Scientist: Our target is a bacterial late competence development ComFB family protein: MLIKNCMEDLVFNCIVDVLSKYPEFCSCDKCRADVAALALNNLPPKYIATYEGEVYAKIPTLQQQFGTDILCAVVKAMEIVQKSPRHN

The starting binder is an antibody Fv: VH: EVKLVESGPELKKPGETVKISCKASGFTSTYARMNWVKQAPGKGLKWMGWIKTDTGKPTYADDFKGRFAFSLETSASTAYLQINNLKNEDTATYFCARLEIHKELKMYWGQGTTLTVSS VL: DIVMTQAPATLSVTPGDRVSLSCRASQSISAYLYWYQQKSHESPRLLLKYAALPASGIPSRFSGSGSGSDFTLTINSVEPEDVGMYYCQNRNSPPYTFGGGTKLEIK

The two are predicted to dock like this:
């Protein structure tokens, strides 16, 4: 049995979407990880207990409820990371 | 103290050409999208398209393909909107709007250029 | 093209009122929505980005909500200086269409 924060997948999917709209932002693994961490730390966690092979049936419901909060958190995180990237 | 300053009012006749300028000052980033927005008298805002300031690549809304051209003069930090073969329906205020990509995604607006096209 | 529909066309209010302006997209735009204020004879000013995120320097009385296709701009306590036109704009994909606007006036 594993515990997983469902917001992680939602945040990563959102990062991909925002980067597709603003390719000028850095998309390296380090910057994406920094954005994800900042965004997740500013969102309520939604942990579930999972069994191996179980599908996340709750993701559409969470997206419906928190979609704007997720996008706002990701955009704010991207703005912070772009001001002070940890690479060149 | 960043600002966008557009060129002055224009009075033109149908068939003529106009070139509206939008001079950017105080900006330190090369990563921006300069939008152009039309507002006919008494009407709402209409997005015309943008030009990327780093590449000079324009994107036009369908209604503005053909007679309209966006360009840049990088040495003067100036964006241009050129309208060829002017028509009466081109009478409007034209705004430039700069979306900064590398800082907080801020939007800055020029003061608008009024264009009147009449016989 | 995504059609943005704003309602009401005109909203007459008393200073201090809490007011809500509606914006509807013809298809989902997630939360890629900007709100603008335009006072008479002035350039537009960005109020909110991404449906709910205030732009720099915007008073706290302005807030936004919504996702997908239905969005609301709320002014918690209207001040006389808030008179003007309010536009929503799709920022999800080009063309970045504007709504027809809502006129806010004091009565």
């Amino acid at each position: 049995m594993l515990i997983k924060n469902c917001m992680e997948d939602l945040v990563f999917n959102c990062i991909v979407d925002v980067l597709s709209k603003y390719p000028e932002f850095c998309s390296c693994d380090k910057c994406r990880a920094d954005v994800a961490a900042l965004a997740l730390n500013n969102l309520p966690p939604k942990y579930i207990a999972t069994y191996e092979g179980e599908v996340y049936a709750k993701i559409p419901t969470l997206q419906q409820q928190f979609g704007t909060d997720i996008l706002c958190a990701v955009v704010k995180a991207m703005e912070i990371v772009q001001k002070s990237p940890r690479h060149n | 103290e960043v600002k966008l300053v557009e060129s002055g009012p224009e009075l033109k006749k149908p068939g003529e050409t106009v070139k509206i300028s939008c001079k950017a000052s105080g900006f330190t980033s090369t990563y921006a999208r300069m939008n152009w927005v039309k507002q006919a008298p008494g009407k709402g805002l209409k997005w015309m398209g943008w030009i990327k300031t780093d590449t000079g690549k324009p994107t036009y809304a369908d209604d503005f393909k053909g007679r309209f051209a966006f360009s840049l003069e990088t040495s003067a930090s100036t964006a241009y909107l050129q309208i060829n073969n002017l028509k009466n329906e081109d009478t409007a205020t034209y705004f430039c709007a700069r979306l900064e990509i590398h800082k907080e995604l801020k939007m800055y607006w020029g003061q608008g250029t009024t264009l009147t096209v009449s016989s | 093209d995504i059609v943005m529909t704003q309602a009401p066309a005109t909203l007459s209010v008393t200073p201090g009122d809490r007011v809500s302006l509606s914006c509807r997209a013809s298809q989902s735009i997630s939360a890629y929505l900007y709100w603008y204020q335009q006072k008479s004879h002035e350039s537009p000013r960005l109020l909110l980005k991404y449906a709910a995120l205030p732009a720099s320097g915007i008073p706290s009385r302005f807030s936004g909500s919504g996702s997908g296709s239905d969005f609301t701009l709320t002014i918690n306590s209207v001040e006389p200086e808030d008179v003007g036109m309010y536009y929503c704009q799709n920022r999800n994909s080009p063309p970045y269409t504007f709504g027809g606007g809502t006129k806010l006036e004091i009565k």

How does it sit?

Colleague: The structures and the effect of each swap are inferred from computer predictions, not measured. Numbering is sequential along each chain, and residues without a VH or VL label belong to the target.

The Fv covers two helices and a loop. At the loop, VH Arg33 and VH Lys52 form salt bridges with Glu24, while VH Ile101 and VH Leu105 pack against Tyr22 and Phe25. VL Tyr32 hydrogen-bonds to Asp17, VL Tyr50 to Tyr22, and VL Asn92 to Lys21. VL Lys49 pairs with Glu79.

Scientist: What does VH Leu105Met + VL Arg91Val do to binding?

Colleague: Predicted binding becomes stronger, so this mutant becomes the reference, the design that later swaps build on and are compared with. In CDR-H3, VH Met105 keeps the packing against Tyr22 and Phe25, though a backbone hydrogen bond to Glu79 goes. VL Val91 grazes Tyr22, and VL Leu53 now meets Cys72. Removing the arginine's positive charge near Lys21 may help, but either swap could be responsible.

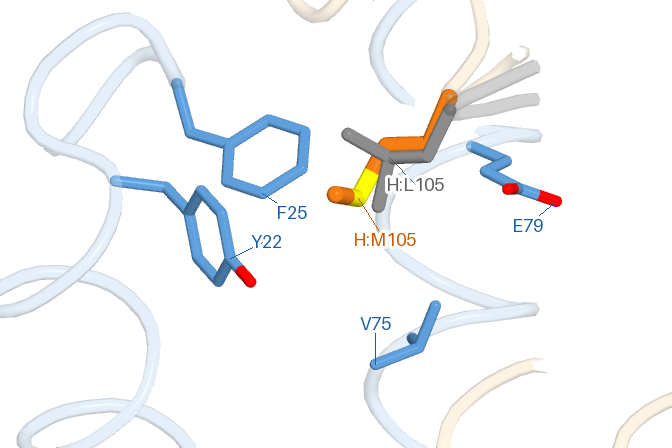
VH Leu105Met beside Tyr22, Phe25, Val75 and Glu79, with the old side chain gray, the new one orange and target residues blue. Only one of the repeated predictions is pictured each time, with dashes for its possible hydrogen bonds; a bond that most other predictions lack is treated as absent in the text.

Scientist: Should VH Lys103Gln + VL Lys49Tyr count as a gain-of-binding mutant?

Colleague: No, it is predicted to lose a great deal of binding, and the Fv has no reliable placement. VH Lys103 only brushes Glu79 and Lys83 in the reference, whereas the framework residue VL Lys49 forms a salt bridge with Glu79. Tyrosine cannot supply that charge, which is the likelier problem.

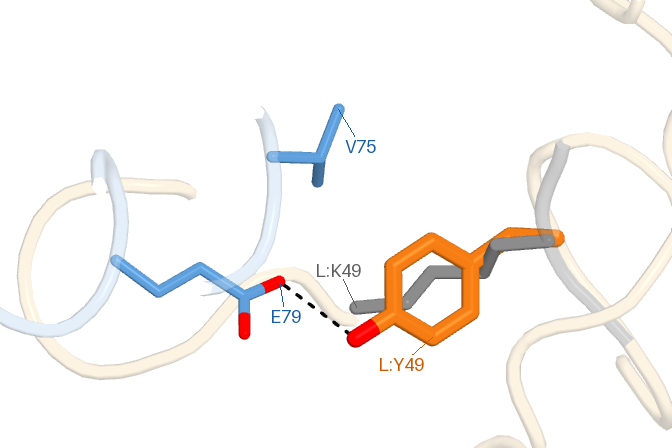
VL Lys49Tyr with target Val75 and Glu79.

Scientist: Would VH Arg33Asp + VH Leu99Ile hurt how the Fv sticks?

Colleague: Yes, it's predicted to hurt badly. In CDR-H1, VH Arg33 bridges to Glu24 and hydrogen-bonds to the Lys21 backbone. Aspartate does neither and probably repels Glu24. VH Ile99 loses the leucine's faint touch on Tyr22, and VL Asn92 loses its backbone bond to Lys21.

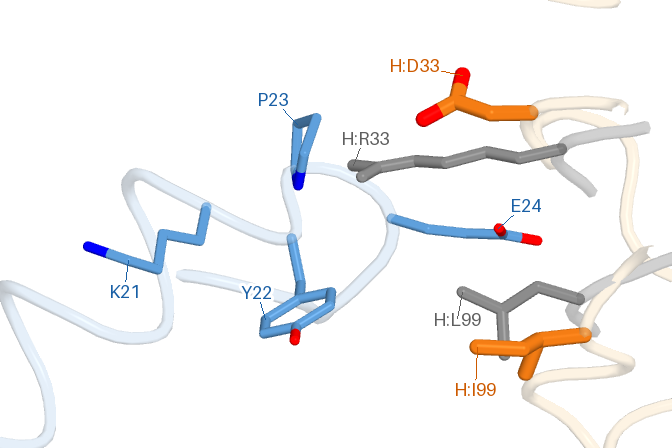
VH Arg33Asp + VH Leu99Ile near target Lys21, Tyr22, Pro23 and Glu24.

Scientist: And what is the consequence of VH Arg33Lys + VH Leu99Val?

Colleague: Modelled binding becomes weaker, though less drastically. VH Lys33 stays positive but only skims Lys21, and VH Val99 has no stable contact. Charge alone seems insufficient: arginine's longer, forked side chain may be what reaches both Glu24 and the Lys21 backbone.

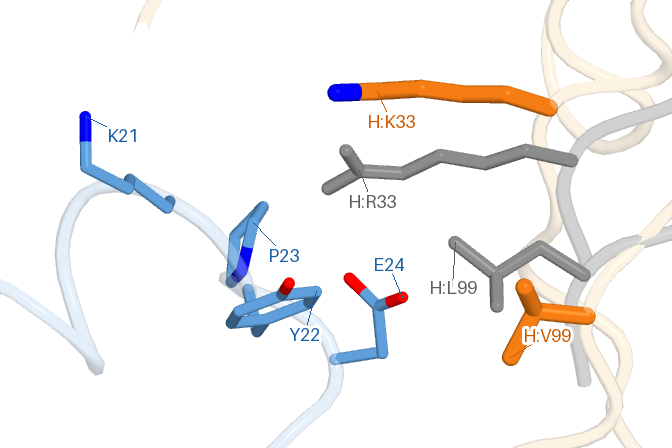
VH Arg33Lys + VH Leu99Val near target Lys21, Tyr22, Pro23 and Glu24.

Scientist: Does VH Lys52Tyr + VL Tyr50Thr gain binding?

Colleague: No, it is expected to lose binding. In CDR-H2, VH Tyr52 gives up the salt bridge to Glu24. In CDR-L2, the shorter VL Thr50 still lies against Leu71 and Val75 but misses the hydrogen bond to Tyr22. New packing on Pro23, Tyr22 and Gln82 apparently cannot compensate.

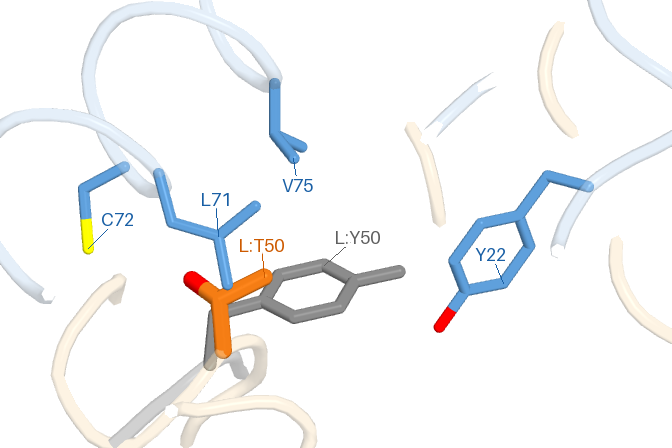
VL Tyr50Thr with target Tyr22, Leu71, Cys72 and Val75.

Scientist: Would VL Tyr32Arg + VL Tyr34Phe, both in CDR-L1, hurt?

Colleague: Yes, severely in the prediction, which finds no dependable binding arrangement. VL Tyr32 normally bonds to Asp17 and rests against Lys21 and Leu71. Arginine might suit Asp17, but it removes the ring and brings positive charge near Lys21. VL Tyr34 has only marginal contact with Tyr22, though losing its hydroxyl could also matter.

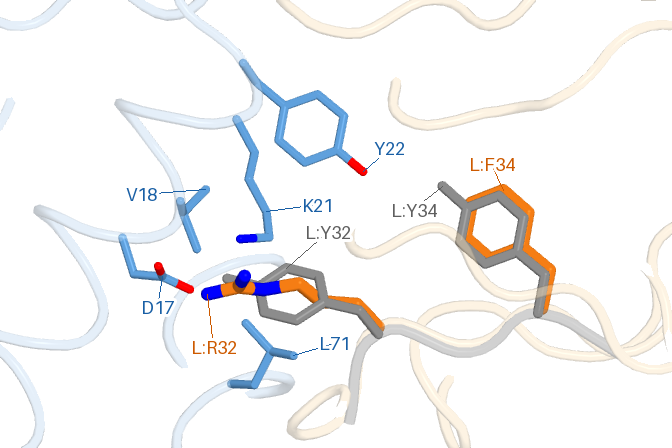
VL Tyr32Arg + VL Tyr34Phe laid onto the reference pose, with target Asp17, Val18, Lys21, Tyr22 and Leu71.

Scientist: How does VH Met105Phe + VL Asn92Asp affect binding?

Colleague: Predicted binding is about unchanged, so the reference stays. VH Phe105 extends the packing to Val75 and Glu79 and restores the backbone bond to Glu79. In CDR-L3, VL Asp92 turns a hydrogen bond with Lys21 into a salt bridge. These extra contacts bring no evident benefit.

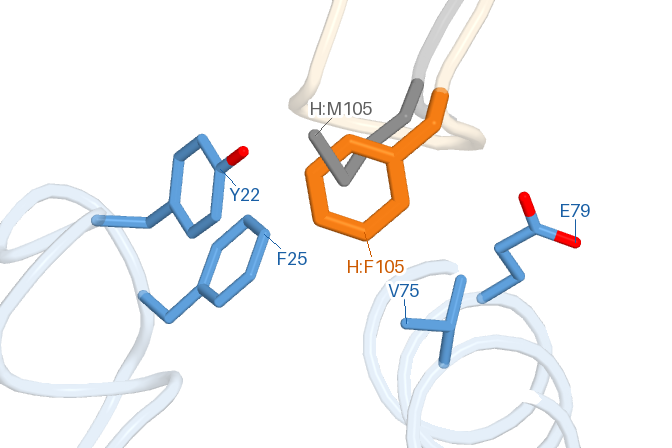
VH Met105Phe with target Tyr22, Phe25, Val75 and Glu79.

Scientist: Is VL Tyr34Trp + VL Val91Pro a gain-of-binding mutant?

Colleague: No, the computed loss is large. Both positions just graze Tyr22 before and after, so their own contacts don't explain it. Neighbouring VL Asn92 does lose its backbone bond to Lys21, hinting that rigid proline or bulky tryptophan disturbs the loop.

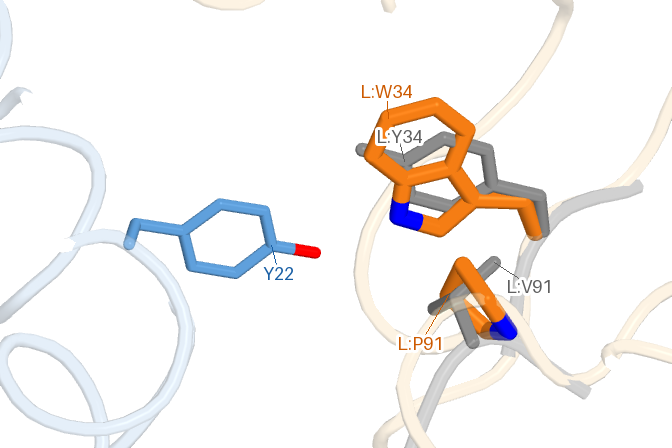
VL Tyr34Trp + VL Val91Pro beside target Tyr22.

Scientist: Would VH Arg33Gln + VL Ala31Val hurt its grip?

Colleague: Yes, it's predicted to hurt greatly, leaving the Fv's position uncertain. Neutral glutamine cannot replace the VH Arg33 salt bridge to Glu24. VL Ala31 sits against Thr68, where a branched valine could also be too large.

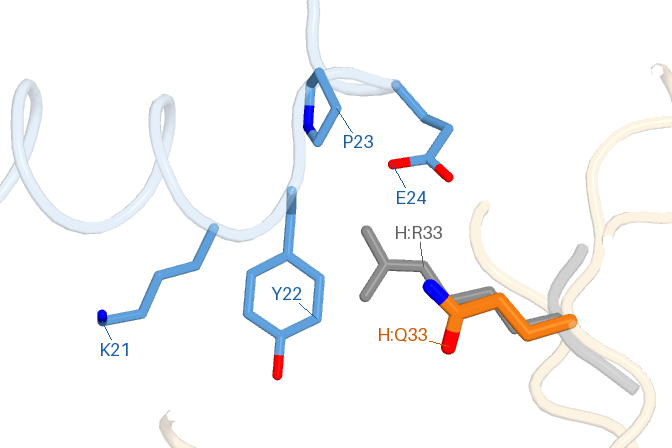
VH Arg33Gln near target Lys21, Tyr22, Pro23 and Glu24.

Scientist: What follows from VH Tyr31Ala + VL Tyr32Glu?

Colleague: Modelled binding becomes much weaker. VH Ala31 loses most of the tyrosine's contact with Glu24. VL Glu32 forms a salt bridge with Lys21 but gives up the Asp17 bond and the ring's packing, while VL Asn92 loses a hydrogen bond to Lys21. One charge pair seems a poor exchange for two rings, especially with acidic Asp17 nearby.

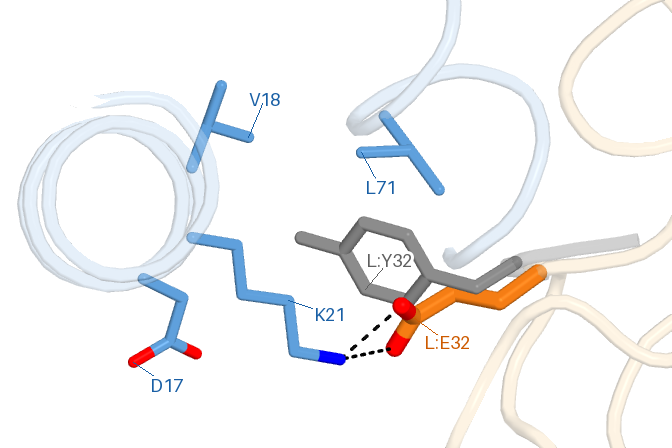
VL Tyr32Glu with target Asp17, Val18, Lys21 and Leu71.

Scientist: Should we expect a gain from VH Ile101Arg + VL Leu53Glu?

Colleague: No, a steep loss is predicted, with no trustworthy pose. In the reference, VH Ile101 nestles against Tyr22, Glu24 and Phe25, and VL Leu53 against Cys72, Val75 and Lys76. Each new charge has a possible partner, but placing it against these largely nonpolar surfaces is probably costly.

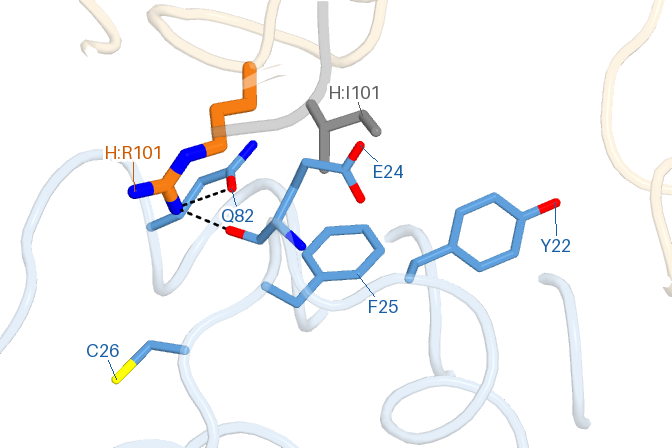
VH Ile101Arg with target Tyr22, Glu24, Phe25, Cys26 and Gln82.

Scientist: Would VH His102Asn + VL Tyr32Phe hurt?

Colleague: Yes, it's predicted to hurt. VH residue 102 stays peripheral, while VH Asp54 comes unfavorably close to Glu24. VL Phe32 keeps the ring's packing and adds Val18, but cannot hydrogen-bond to Asp17. That suggests the hydroxyl matters too.

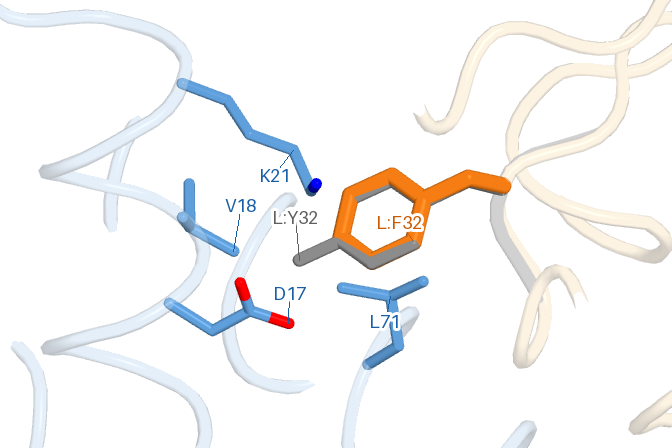
VL Tyr32Phe with target Asp17, Val18, Lys21 and Leu71.

Scientist: What effect does VH Tyr31Phe + VL Asn92Glu have?

Colleague: Essentially none on computed binding, and the reference stays. VH Phe31 lies against Glu24 as tyrosine does, so this hydroxyl looks dispensable. VL Glu92 trades the hydrogen bonds with Lys21 for packing and a salt bridge, apparently an even exchange.

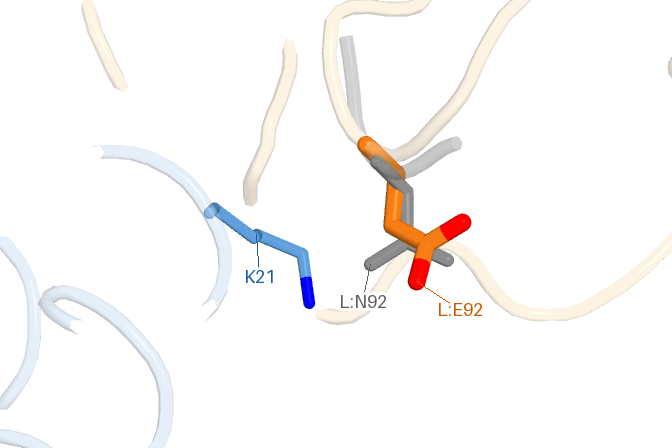
VL Asn92Glu beside target Lys21.

Scientist: Does VH Ile101Leu + VH His102Arg gain binding?

Colleague: Yes, it is predicted to gain, and it becomes the reference. VH Leu101 retains the packing on Tyr22, Glu24 and Phe25, though a backbone bond to Gln82 goes. Where histidine makes only glancing contact, VH Arg102 hydrogen-bonds to the Glu24 backbone. VH Lys52 also packs against Glu24, although VH Asp54 is close by. The new bond and positive charge plausibly help, but leucine may share the credit.

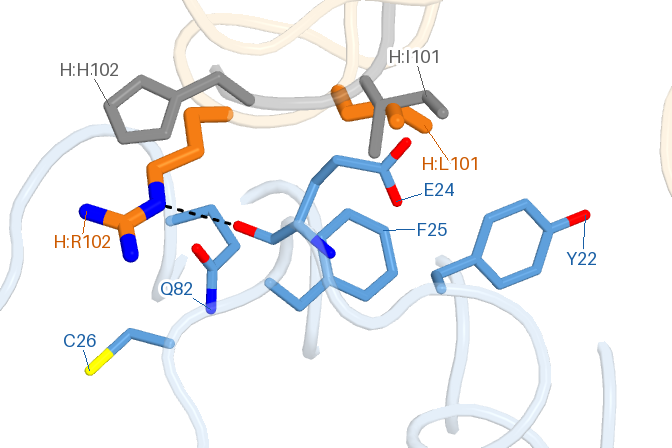
VH Ile101Leu + VH His102Arg with target Tyr22, Glu24, Phe25, Cys26 and Gln82.

Scientist: Would VH Arg33Lys + VL Tyr50Gln hurt this reference?

Colleague: Yes, predicted binding drops. VL Gln50 preserves the hydrogen bond to Tyr22 and contact with Leu71 and Val75, but no longer packs against Tyr22, which other residues move to meet. VH Lys33 holds no lasting contact, and VH Lys52 loses its salt bridge too. Losing both bridges to Glu24 is a likely cause.

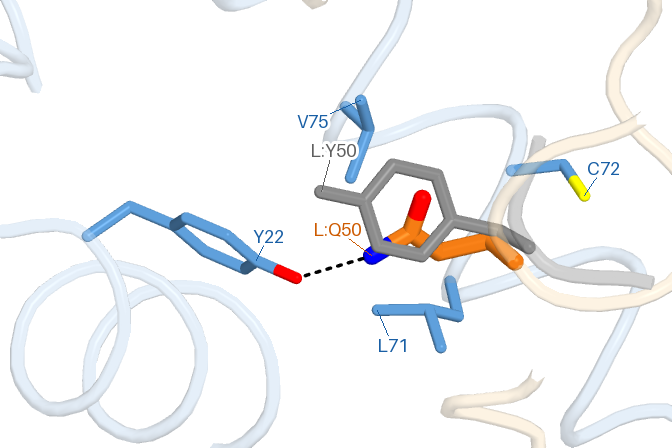
VL Tyr50Gln with target Tyr22, Leu71, Cys72 and Val75.

Scientist: What does VH Lys52His + VL Lys49Gly do?

Colleague: Expected binding becomes far weaker. The salt bridges from these lysines to Glu24 and Glu79 both disappear. Histidine, shorter and mostly neutral, only brushes Pro23, and glycine has no side chain to offer. VH Leu101 also slips off Glu24, and VH Met105 off Tyr22.

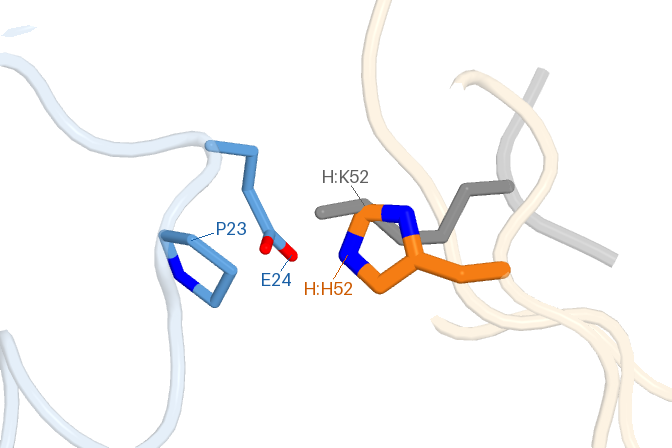
VH Lys52His near target Pro23 and Glu24.

Scientist: Is VH Arg33Leu + VL Tyr50Arg a gain?

Colleague: No, it is predicted to lose heavily, and no convincing pose emerges. Leucine cannot make the polar contacts of VH Arg33 with Lys21 and Glu24. VL Arg50 would put a charge where tyrosine covers nonpolar Leu71 and Val75. Either could be disruptive.

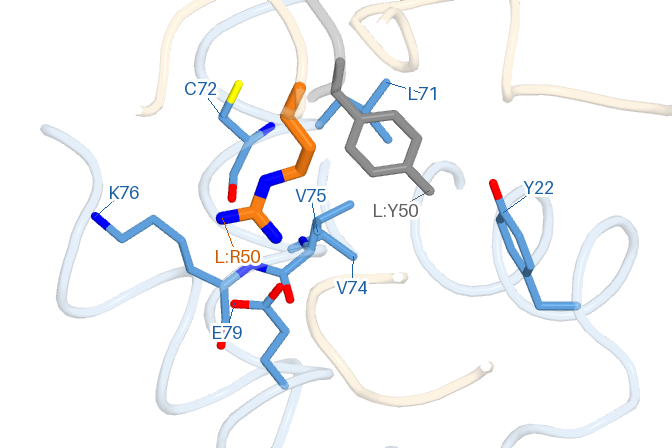
VL Tyr50Arg laid onto the reference pose, with target Tyr22, Leu71, Val75 and Glu79.

Scientist: Would VH Leu101Tyr + VL Tyr50Leu hurt?

Colleague: Yes, modelled binding falls. VH Tyr101 keeps its packing and adds a bond to the Glu24 backbone, but VH Arg33 loses its salt bridge and its Lys21 bond, perhaps because the larger ring shifts the target loop. VL Leu50 still covers Leu71 and Val75 but lets go of Tyr22.

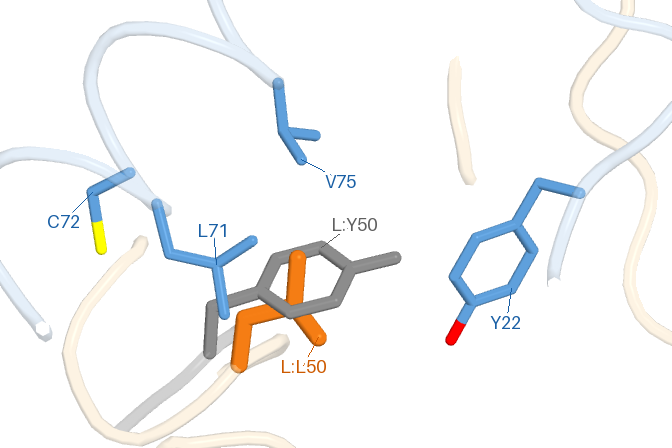
VL Tyr50Leu with target Tyr22, Leu71, Cys72 and Val75.

Scientist: Which design comes out best overall?

Colleague: The one carrying VH Ile101Leu + VH His102Arg + VH Leu105Met + VL Arg91Val, which has a confidently modelled interface and is predicted to bind far better than the start: VH: EVKLVESGPELKKPGETVKISCKASGFTSTYARMNWVKQAPGKGLKWMGWIKTDTGKPTYADDFKGRFAFSLETSASTAYLQINNLKNEDTATYFCARLELRKEMKMYWGQGTTLTVSS VL: DIVMTQAPATLSVTPGDRVSLSCRASQSISAYLYWYQQKSHESPRLLLKYAALPASGIPSRFSGSGSGSDFTLTINSVEPEDVGMYYCQNVNSPPYTFGGGTKLEIK

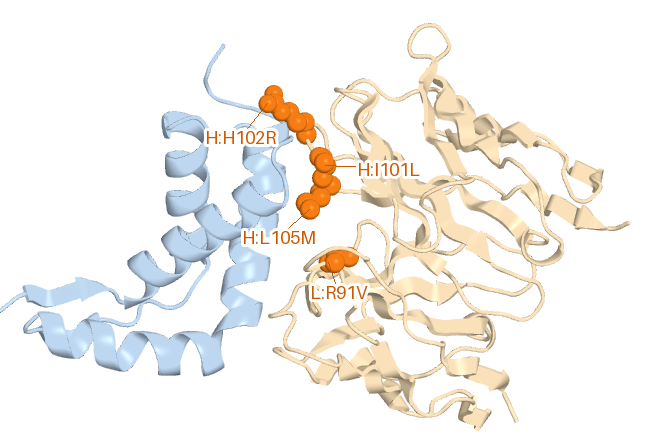
The final complex, with the target pale blue, the binder pale orange and side chains that differ from the start as orange spheres.

Scientist: So what does this target want from a binder?

Colleague: The swaps come in pairs, so individual roles are inferred. The predictions favor positive side chains at the acidic residues: VH Arg33 and VH Lys52 at Glu24, VH Arg102 at its backbone, and VL Lys49 at Glu79. They favor nonpolar packing on Tyr22 and Phe25 from VH Leu101 and VH Met105, and on Cys72 and Val75 from VL Leu53. Tyrosine suits VL 32 and VL 50, covering the helices while bonding to Asp17 and Tyr22.

There is latitude for phenylalanine at VH 31 or VH 105, and for an acid at VL 92. The predictions argue against replacing VH Arg33, even with lysine, removing the lysine salt bridges, putting charges on the nonpolar patches, or combining tryptophan at VL 34 with proline at VL 91.